Interviewer: The target is the hydrogenase maturation protease from Thermoprotei.

Target sequence: MMSLRAFLENVLKGKNYLIVCMGNSLRGDDSVGLLVGQNLISHGCENVIIVESSLENALGFIIEKKPEVVLFIDAVHSSLEEGDIIFVKIGEYKDSLRTHLLTTHSLPFSLLLEYLKQELPNTDFYLVGIQVSHTIIGTQLCSKVEKAEKMLVKVMLDILKRGI

Starting minibinder: MEYKWNSNGELSELIMKTPNDPQITVVFGADGNATKIIADVPDESLVDKYTKEFEKQLGPKKITVKPGGIIELEF

Computed backbone of the complex, before any changes:
Amino acid sequence: MMSLRAFLENVLKGKNYLIVCMGNSLRGDDSVGLLVGQNLISHGCENVIIVESSLENALGFIIEKKPEVVLFIDAVHSSLEEGDIIFVKIGEYKDSLRTHLLTTHSLPFSLLLEYLKQELPNTDFYLVGIQVSHTIIGTQLCSKVEKAEKMLVKVMLDILKRGI
Amino acid sequence: MEYKWNSNGELSELIMKTPNDPQITVVFGADGNATKIIADVPDESLVDKYTKEFEKQLGPKKITVKPGGIIELEF
Repeated sequence: MMSLRAFLENVLKGKNYLIVCMGNSLRGDDSVGLLVGQNLISHGCENVIIVESSLENALGFIIEKKPEVVLFIDAVHSSLEEGDIIFVKIGEYKDSLRTHLLTTHSLPFSLLLEYLKQELPNTDFYLVGIQVSHTIIGTQLCSKVEKAEKMLVKVMLDILKRGI
Repeated sequence: MEYKWNSNGELSELIMKTPNDPQITVVFGADGNATKIIADVPDESLVDKYTKEFEKQLGPKKITVKPGGIIELEF
């Protein structure tokens, strides 16, 4: 009944959106957001950027673009099952990611989000997170994380390529 | 809080209208179908209100209330 595709289509289709894929290429499953971004870009998606390690390097670009929607894609570390995917609308008034995701998101990300919301008050911000459990050095995804990455890429391509 | 339904009858958005509305996370499995909603209620005195609202709008679900104003709904 409820599908990730329905939520993503609702927030992206017909909108001036920007997809911000984040991650760390040296940290195994923490690279999953980068891999999503790389796959989207390699298939010709245009409103996708990759931010390795630090969101602050992309703030000027995001603000200049003045998108209606920003969708962050990243690894999350929480008490969920490995390979689960979360969808969150980032709230308007407070650090909406703090309660059940604080173990995976640093204070710098929360502060940069508050700055972005202040600079872009008419922009909606969302997070899609892939639950990972491993942070050990390596380049390979665990099988559950890889399955989640491939499913997310397929859904995103269906939405982004059709919405062109 | 408001609920949006698409033309296929799928829930597609949960709109938070006030600072005291729950922060909503939707969890999906590998098939892309929702498995859980996690609602973080900033004002714990409102937990019963929002639990009833979720039951009214989403129908009967397995609902677990955890410490700190956390409501989990399982599909």

Designer: All the structures and outcomes here are computed from models of the interface, not measured.

Interviewer: Would the I70A variant bind better or worse than the starting design, our first template?

Designer: Far worse, by prediction. Neither isoleucine nor alanine at this strand position has a steady target contact, so the effect looks indirect: shortening the side chain may loosen the binder's own packing. Binder E10 loses target S3 and A6, and binder S12 stops packing against target N10. New contacts from binder L14 and M16 to target F7 and K89 apparently don't compensate, and I70 stays.

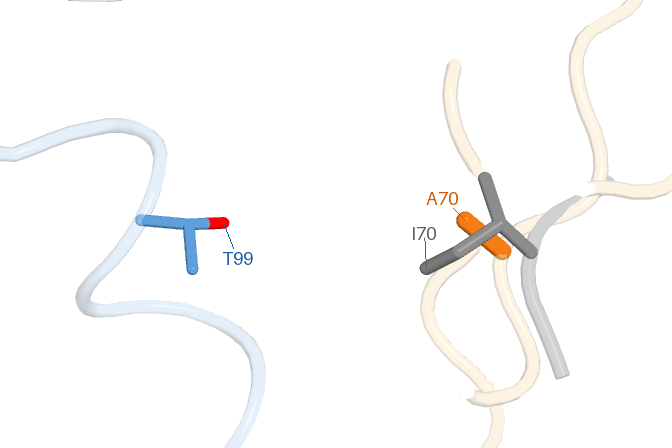
I70A near target T99, with the old side chain gray, the new one orange and the target blue. In every panel, a dashed line is a polar contact in that particular model; the discussion ignores those that don't recur across predictions.

Interviewer: Can L11Q/F28N be regarded as beneficial?

Designer: No, it is predicted to be highly detrimental. Binder F28, on a strand, lies against target S3, L4, F7 and I85. Asparagine keeps the backbone pairing with I85 and adds a hydrogen bond there, but loses S3 and F7. In the binder's loop, Q11 retains leucine's contacts with target M2 and F7 and adds a backbone bond to M1. Polar side chains probably suit this greasy patch poorly, though the two replacements can't be separated.

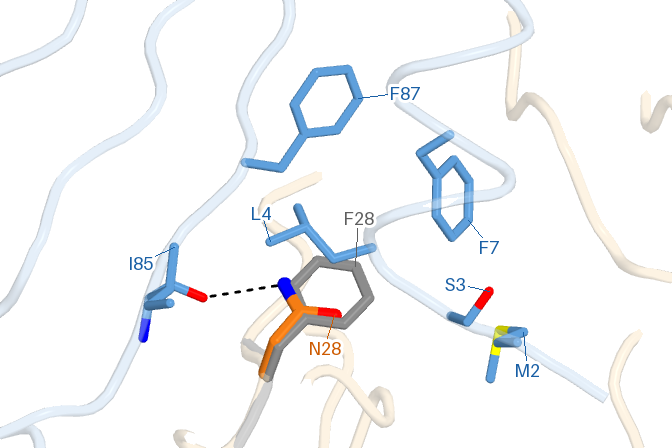
F28N among target M2, S3, L4, F7, I85 and F87.

Interviewer: Describe how E10T/L11Y binds compared with the template.

Designer: More weakly, in the model. Binder E10, in a loop, hydrogen-bonds to target S3 and touches A6, whereas threonine only grazes M1. Y11 still meets target M2 and F7, and gains a backbone bond to M1. The shorter reach at 10 or the bulkier ring at 11 could be responsible. The template is unchanged.

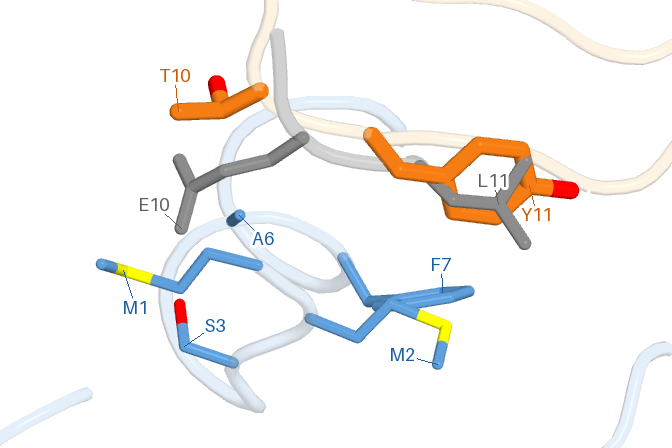
E10T/L11Y beside target M1, M2, S3, A6 and F7.

Interviewer: Is binding impaired by Q57E?

Designer: Not at all; it's predicted to be enhanced. Position 57 is on the binder's helix, where neither residue makes steady contact with the target. Binder L14 now rests against target F7, but the contacts don't explain how an added negative charge elsewhere helps. Q57E enters the template.

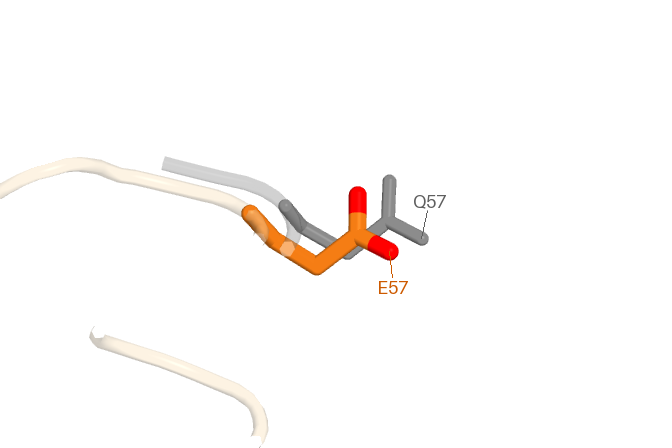
Q57E, with no target residue close enough to show.

Interviewer: Does S12V/M16R favor binding or disfavor it?

Designer: The prediction favors it. Binder M16, in a loop, only brushes target Y93. Arginine packs against E92 and Y93 and forms salt bridges with E92 and D95, a natural match for that acidic target loop. On a binder strand, V12 keeps serine's contacts with target N10, including the backbone hydrogen bond, and adds a nonpolar contact with A6. Binder Q23 also picks up target V88. Either replacement could contribute, and both are carried forward.

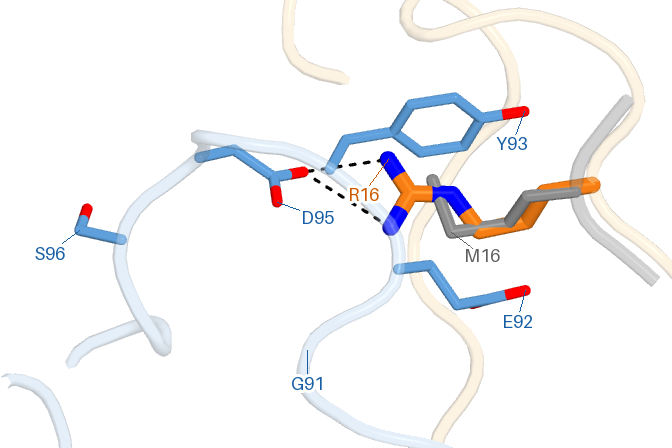
M16R beside target G91, E92, Y93, D95 and S96.

Interviewer: Relative to this template, is A30Y/F75L a tighter or a looser binder?

Designer: Neither; predicted affinity is about the same. In a binder loop, A30 touches target K147, and tyrosine extends that to K144 and A148. At the binder's tail, L75 meets target M2 as phenylalanine does. However, binder L11 loses target F7, and binder D40 stops packing against target R98. Gains and losses may cancel, and the pair isn't kept.

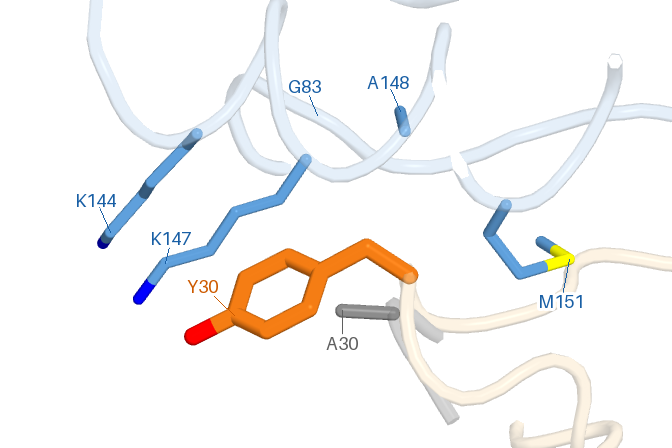
A30Y near target G83, K144, K147, A148 and M151.

Interviewer: Would L11I do better or worse?

Designer: About the same, the model says. In the current template, binder L11 has a backbone bond to target M1 and packs against M2 and F7. Isoleucine keeps the first two but misses F7, and binder E10 slips off target A6. Those small losses seem tolerable, and leucine remains.

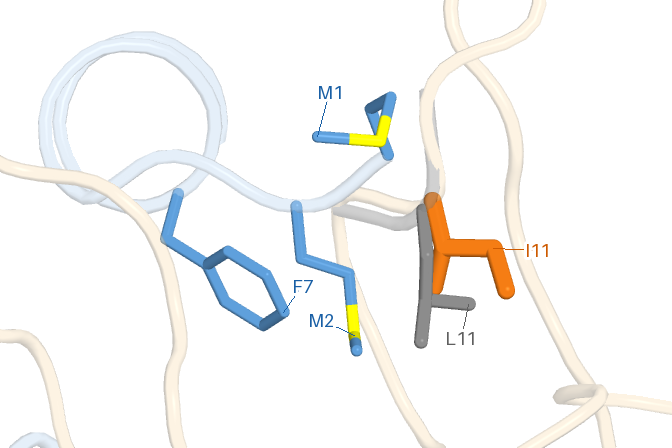
L11I beside target M1, M2 and F7.

Interviewer: Does R16L/F28Y count as beneficial?

Designer: No, the computed effect is strongly detrimental. Leucine at binder 16 gives up both salt bridges, to target E92 and D95, and hardly reaches Y93. Y28 keeps the backbone pairing with target I85 but trades F7 for F87, perhaps because its hydroxyl fits awkwardly among nonpolar residues. Binder P19 and Q23 also lose their packing against target Y93 and V88. Both replacements are plausible causes.

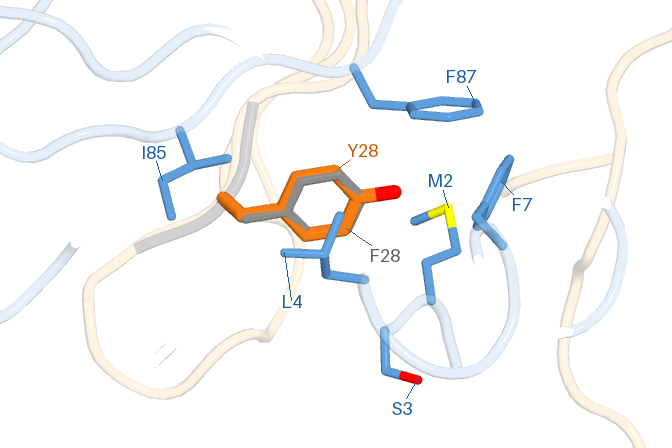
F28Y among target M2, S3, L4, F7, I85 and F87.

Interviewer: How does P19S/D40Y compare with the template?

Designer: It is expected to bind much as the template does. In the binder's loop, serine touches target Y93 just as proline does. On a strand, Y40 exchanges aspartate's salt bridge to target R98 for a hydrogen bond while still packing there. Binder K17 gains a backbone bond to Y93, and binder Q23 moves from target V88 and K89 to the backbone of S96 and R98. It looks like an even trade, and isn't adopted.

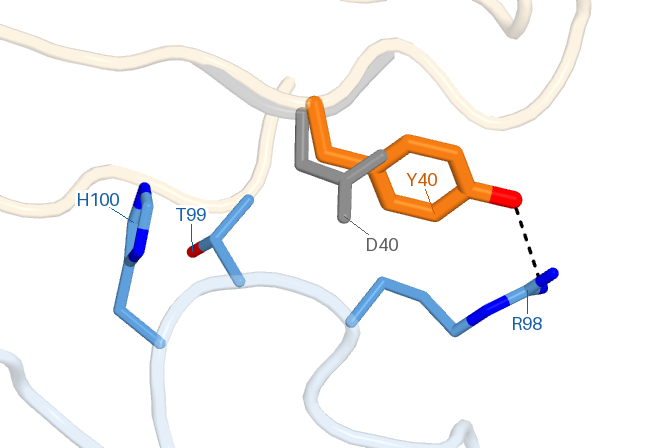
D40Y beside target R98, T99 and H100.

Interviewer: Does K36M impair binding?

Designer: No, predicted binding is preserved. Lysine and methionine at this binder strand position both just skim target L80, so removing the charge seems to matter little. K36 stays.

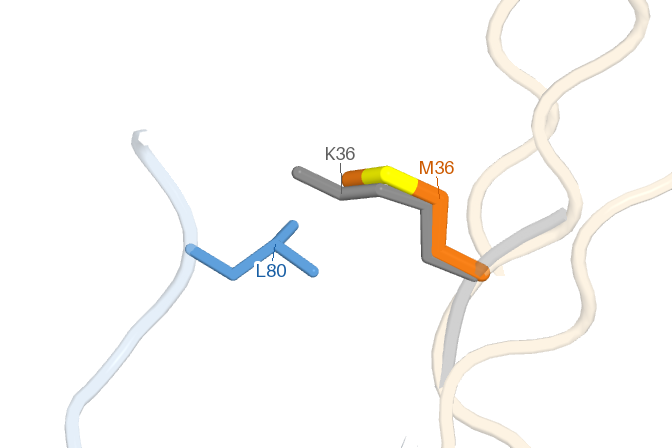
K36M near target L80.

Interviewer: Does E10L favor binding or disfavor it?

Designer: Neither, it seems from the prediction. In this template, binder E10 lies against target M1 and A6 without its earlier bond to S3. Leucine makes the same two contacts, suggesting that the charge is dispensable. The template stands.

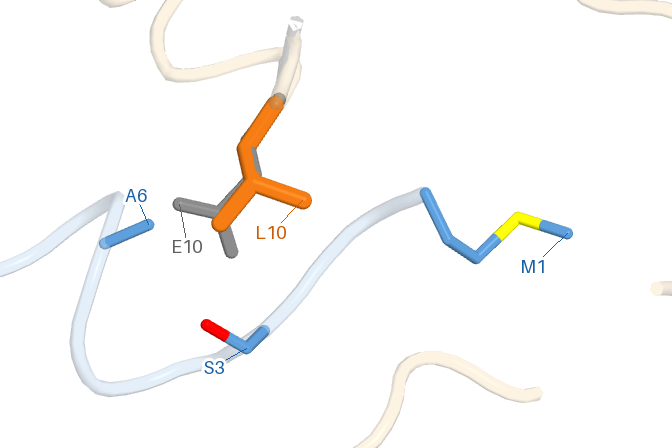
E10L beside target M1, S3 and A6.

Interviewer: Is the P19M variant tighter or looser?

Designer: Much looser, as modelled. Proline rests on target Y93, but methionine finds no steady contact, and the whole binder shifts. Binder R16 ends up near the like charge of target K89. Binder K4, E10 and L11 lose target N10, A6 and F7 respectively, although binder F28 gains F87. Since serine is tolerated at 19 alongside D40Y, I infer that methionine's length is more troublesome than losing proline's rigidity. P19 is retained.

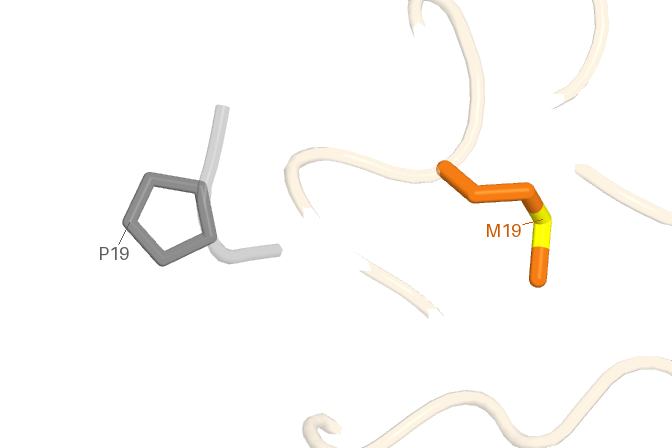
P19M, with the old binder laid onto the new pose and no target residue close enough to show.

Interviewer: Would I38V bind better or worse?

Designer: Neither, by prediction. Binder I38, on a strand, is only just in reach of target L80, and the shorter valine has no steady contact. So marginal a contact probably contributes little. The template keeps isoleucine.

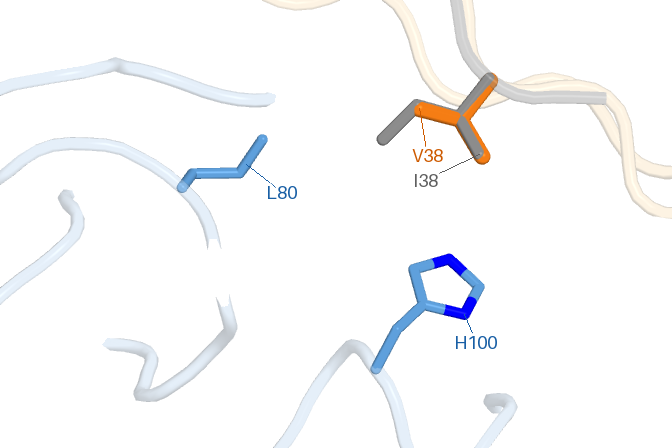
I38V near target L80 and H100.

Interviewer: Can E10H/F75Y be called beneficial?

Designer: No, it is predicted to be inconsequential. Histidine at binder 10 keeps target M1 but lets go of A6, and Y75 packs against target M2 as phenylalanine does. Both positions appear accommodating, and neither replacement is carried forward.

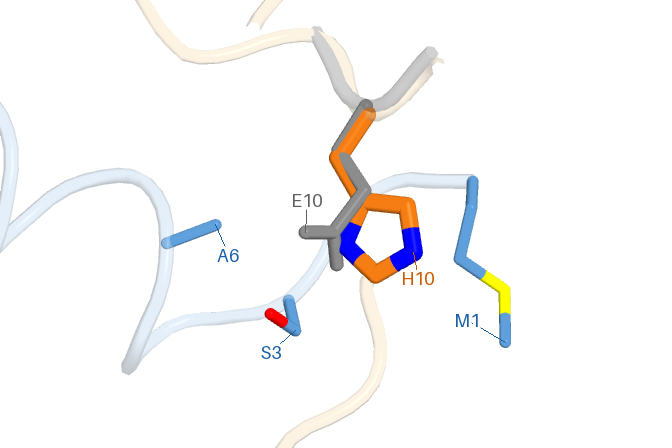
E10H beside target M1, S3 and A6.

Interviewer: Describe how L11M/V12L binds.

Designer: Its modelled binding is on a par with the template's. Binder M11 retains target M1, M2 and F7, while L12 retains A6 and N10, so both nonpolar substitutes seem to do the same jobs. Binder G9 adds a backbone bond to target M1, and binder E10 a salt bridge to target R5, without evident benefit. The template is unchanged.

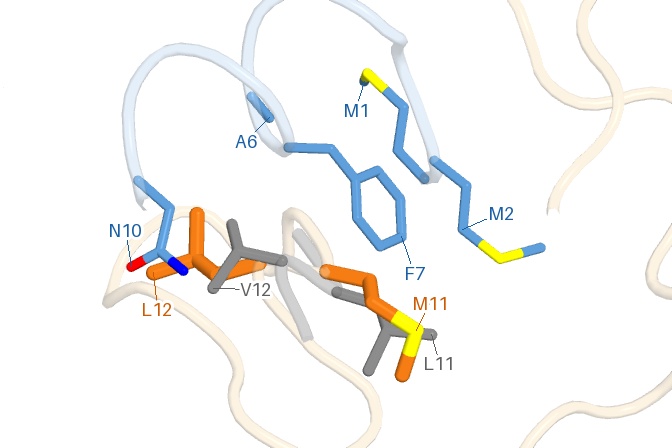
L11M/V12L beside target M1, M2, A6, F7 and N10.

Interviewer: Is binding impaired by D40N?

Designer: No, it holds up in the prediction. Asparagine loses binder D40's packing and salt bridge with target R98, and only grazes T99 and H100. Together with the round containing D40Y, this suggests that the bridge adds little, perhaps because it is exposed to water. D40 stays.

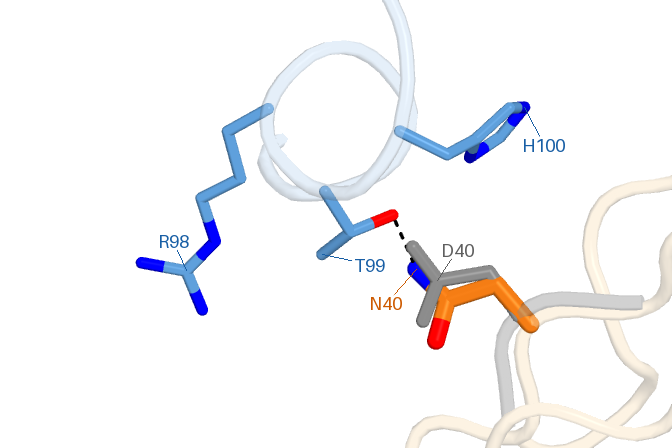
D40N beside target R98, T99 and H100.

Interviewer: Does V41F help binding or hinder it?

Designer: Neither, as computed. Binder V41, in a loop, skims target R98, and phenylalanine makes no steady contact. Binder R16 stops packing against target E92, as does binder D40 against R98, apparently at little cost. The ring isn't kept.

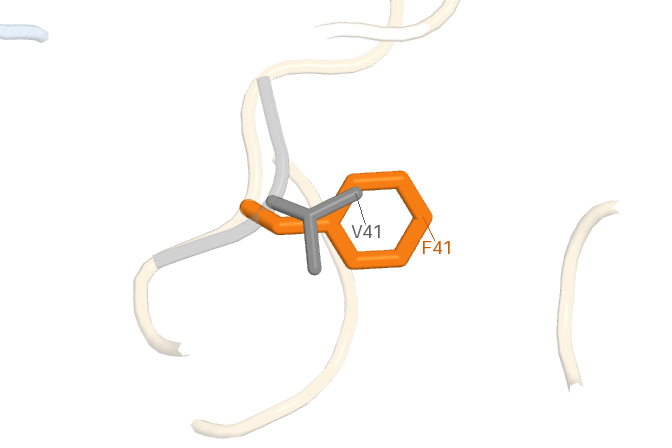
V41F, with no target residue close enough to show.

Interviewer: Which design is best overall?

Designer: The one carrying S12V/M16R/Q57E. It has a confidently modelled interface and is predicted to bind far better than the starting design.

Final sequence: MEYKWNSNGELVELIRKTPNDPQITVVFGADGNATKIIADVPDESLVDKYTKEFEKELGPKKITVKPGGIIELEF

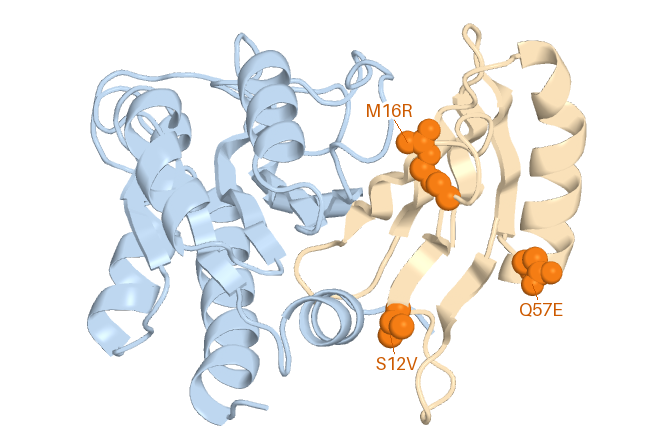
The final complex, with the target pale blue, the binder pale orange and the side chains that differ from the start as orange spheres.

Interviewer: What does this target want from a binder?

Designer: The predictions favor a strand that pairs with the target's own, through backbone bonds from binder V26 and F28 to target F87 and I85. Around it, they favor nonpolar side chains over the target's first residues: phenylalanine at binder 28 against L4, F7 and I85, leucine, isoleucine or methionine at 11 against M2, and valine or leucine at 12 against A6 and N10. At the target's acidic loop, they favor arginine at binder 16 facing E92 and D95, with a compact residue at 19 against Y93. The evidence for 12, 16 and 28 comes only from paired replacements.

Away from the interface, the models favor keeping binder I70 and having glutamate at 57. Binder positions 30, 36, 38, 40, 41 and 75 tolerate the replacements tried, as does 10 with leucine or histidine, and extra contacts alone needn't improve predicted binding. The changes to avoid are alanine at 70, methionine at 19, the pair E10T/L11Y, and combinations that make 28 more polar while putting glutamine at 11 or removing the charge at 16.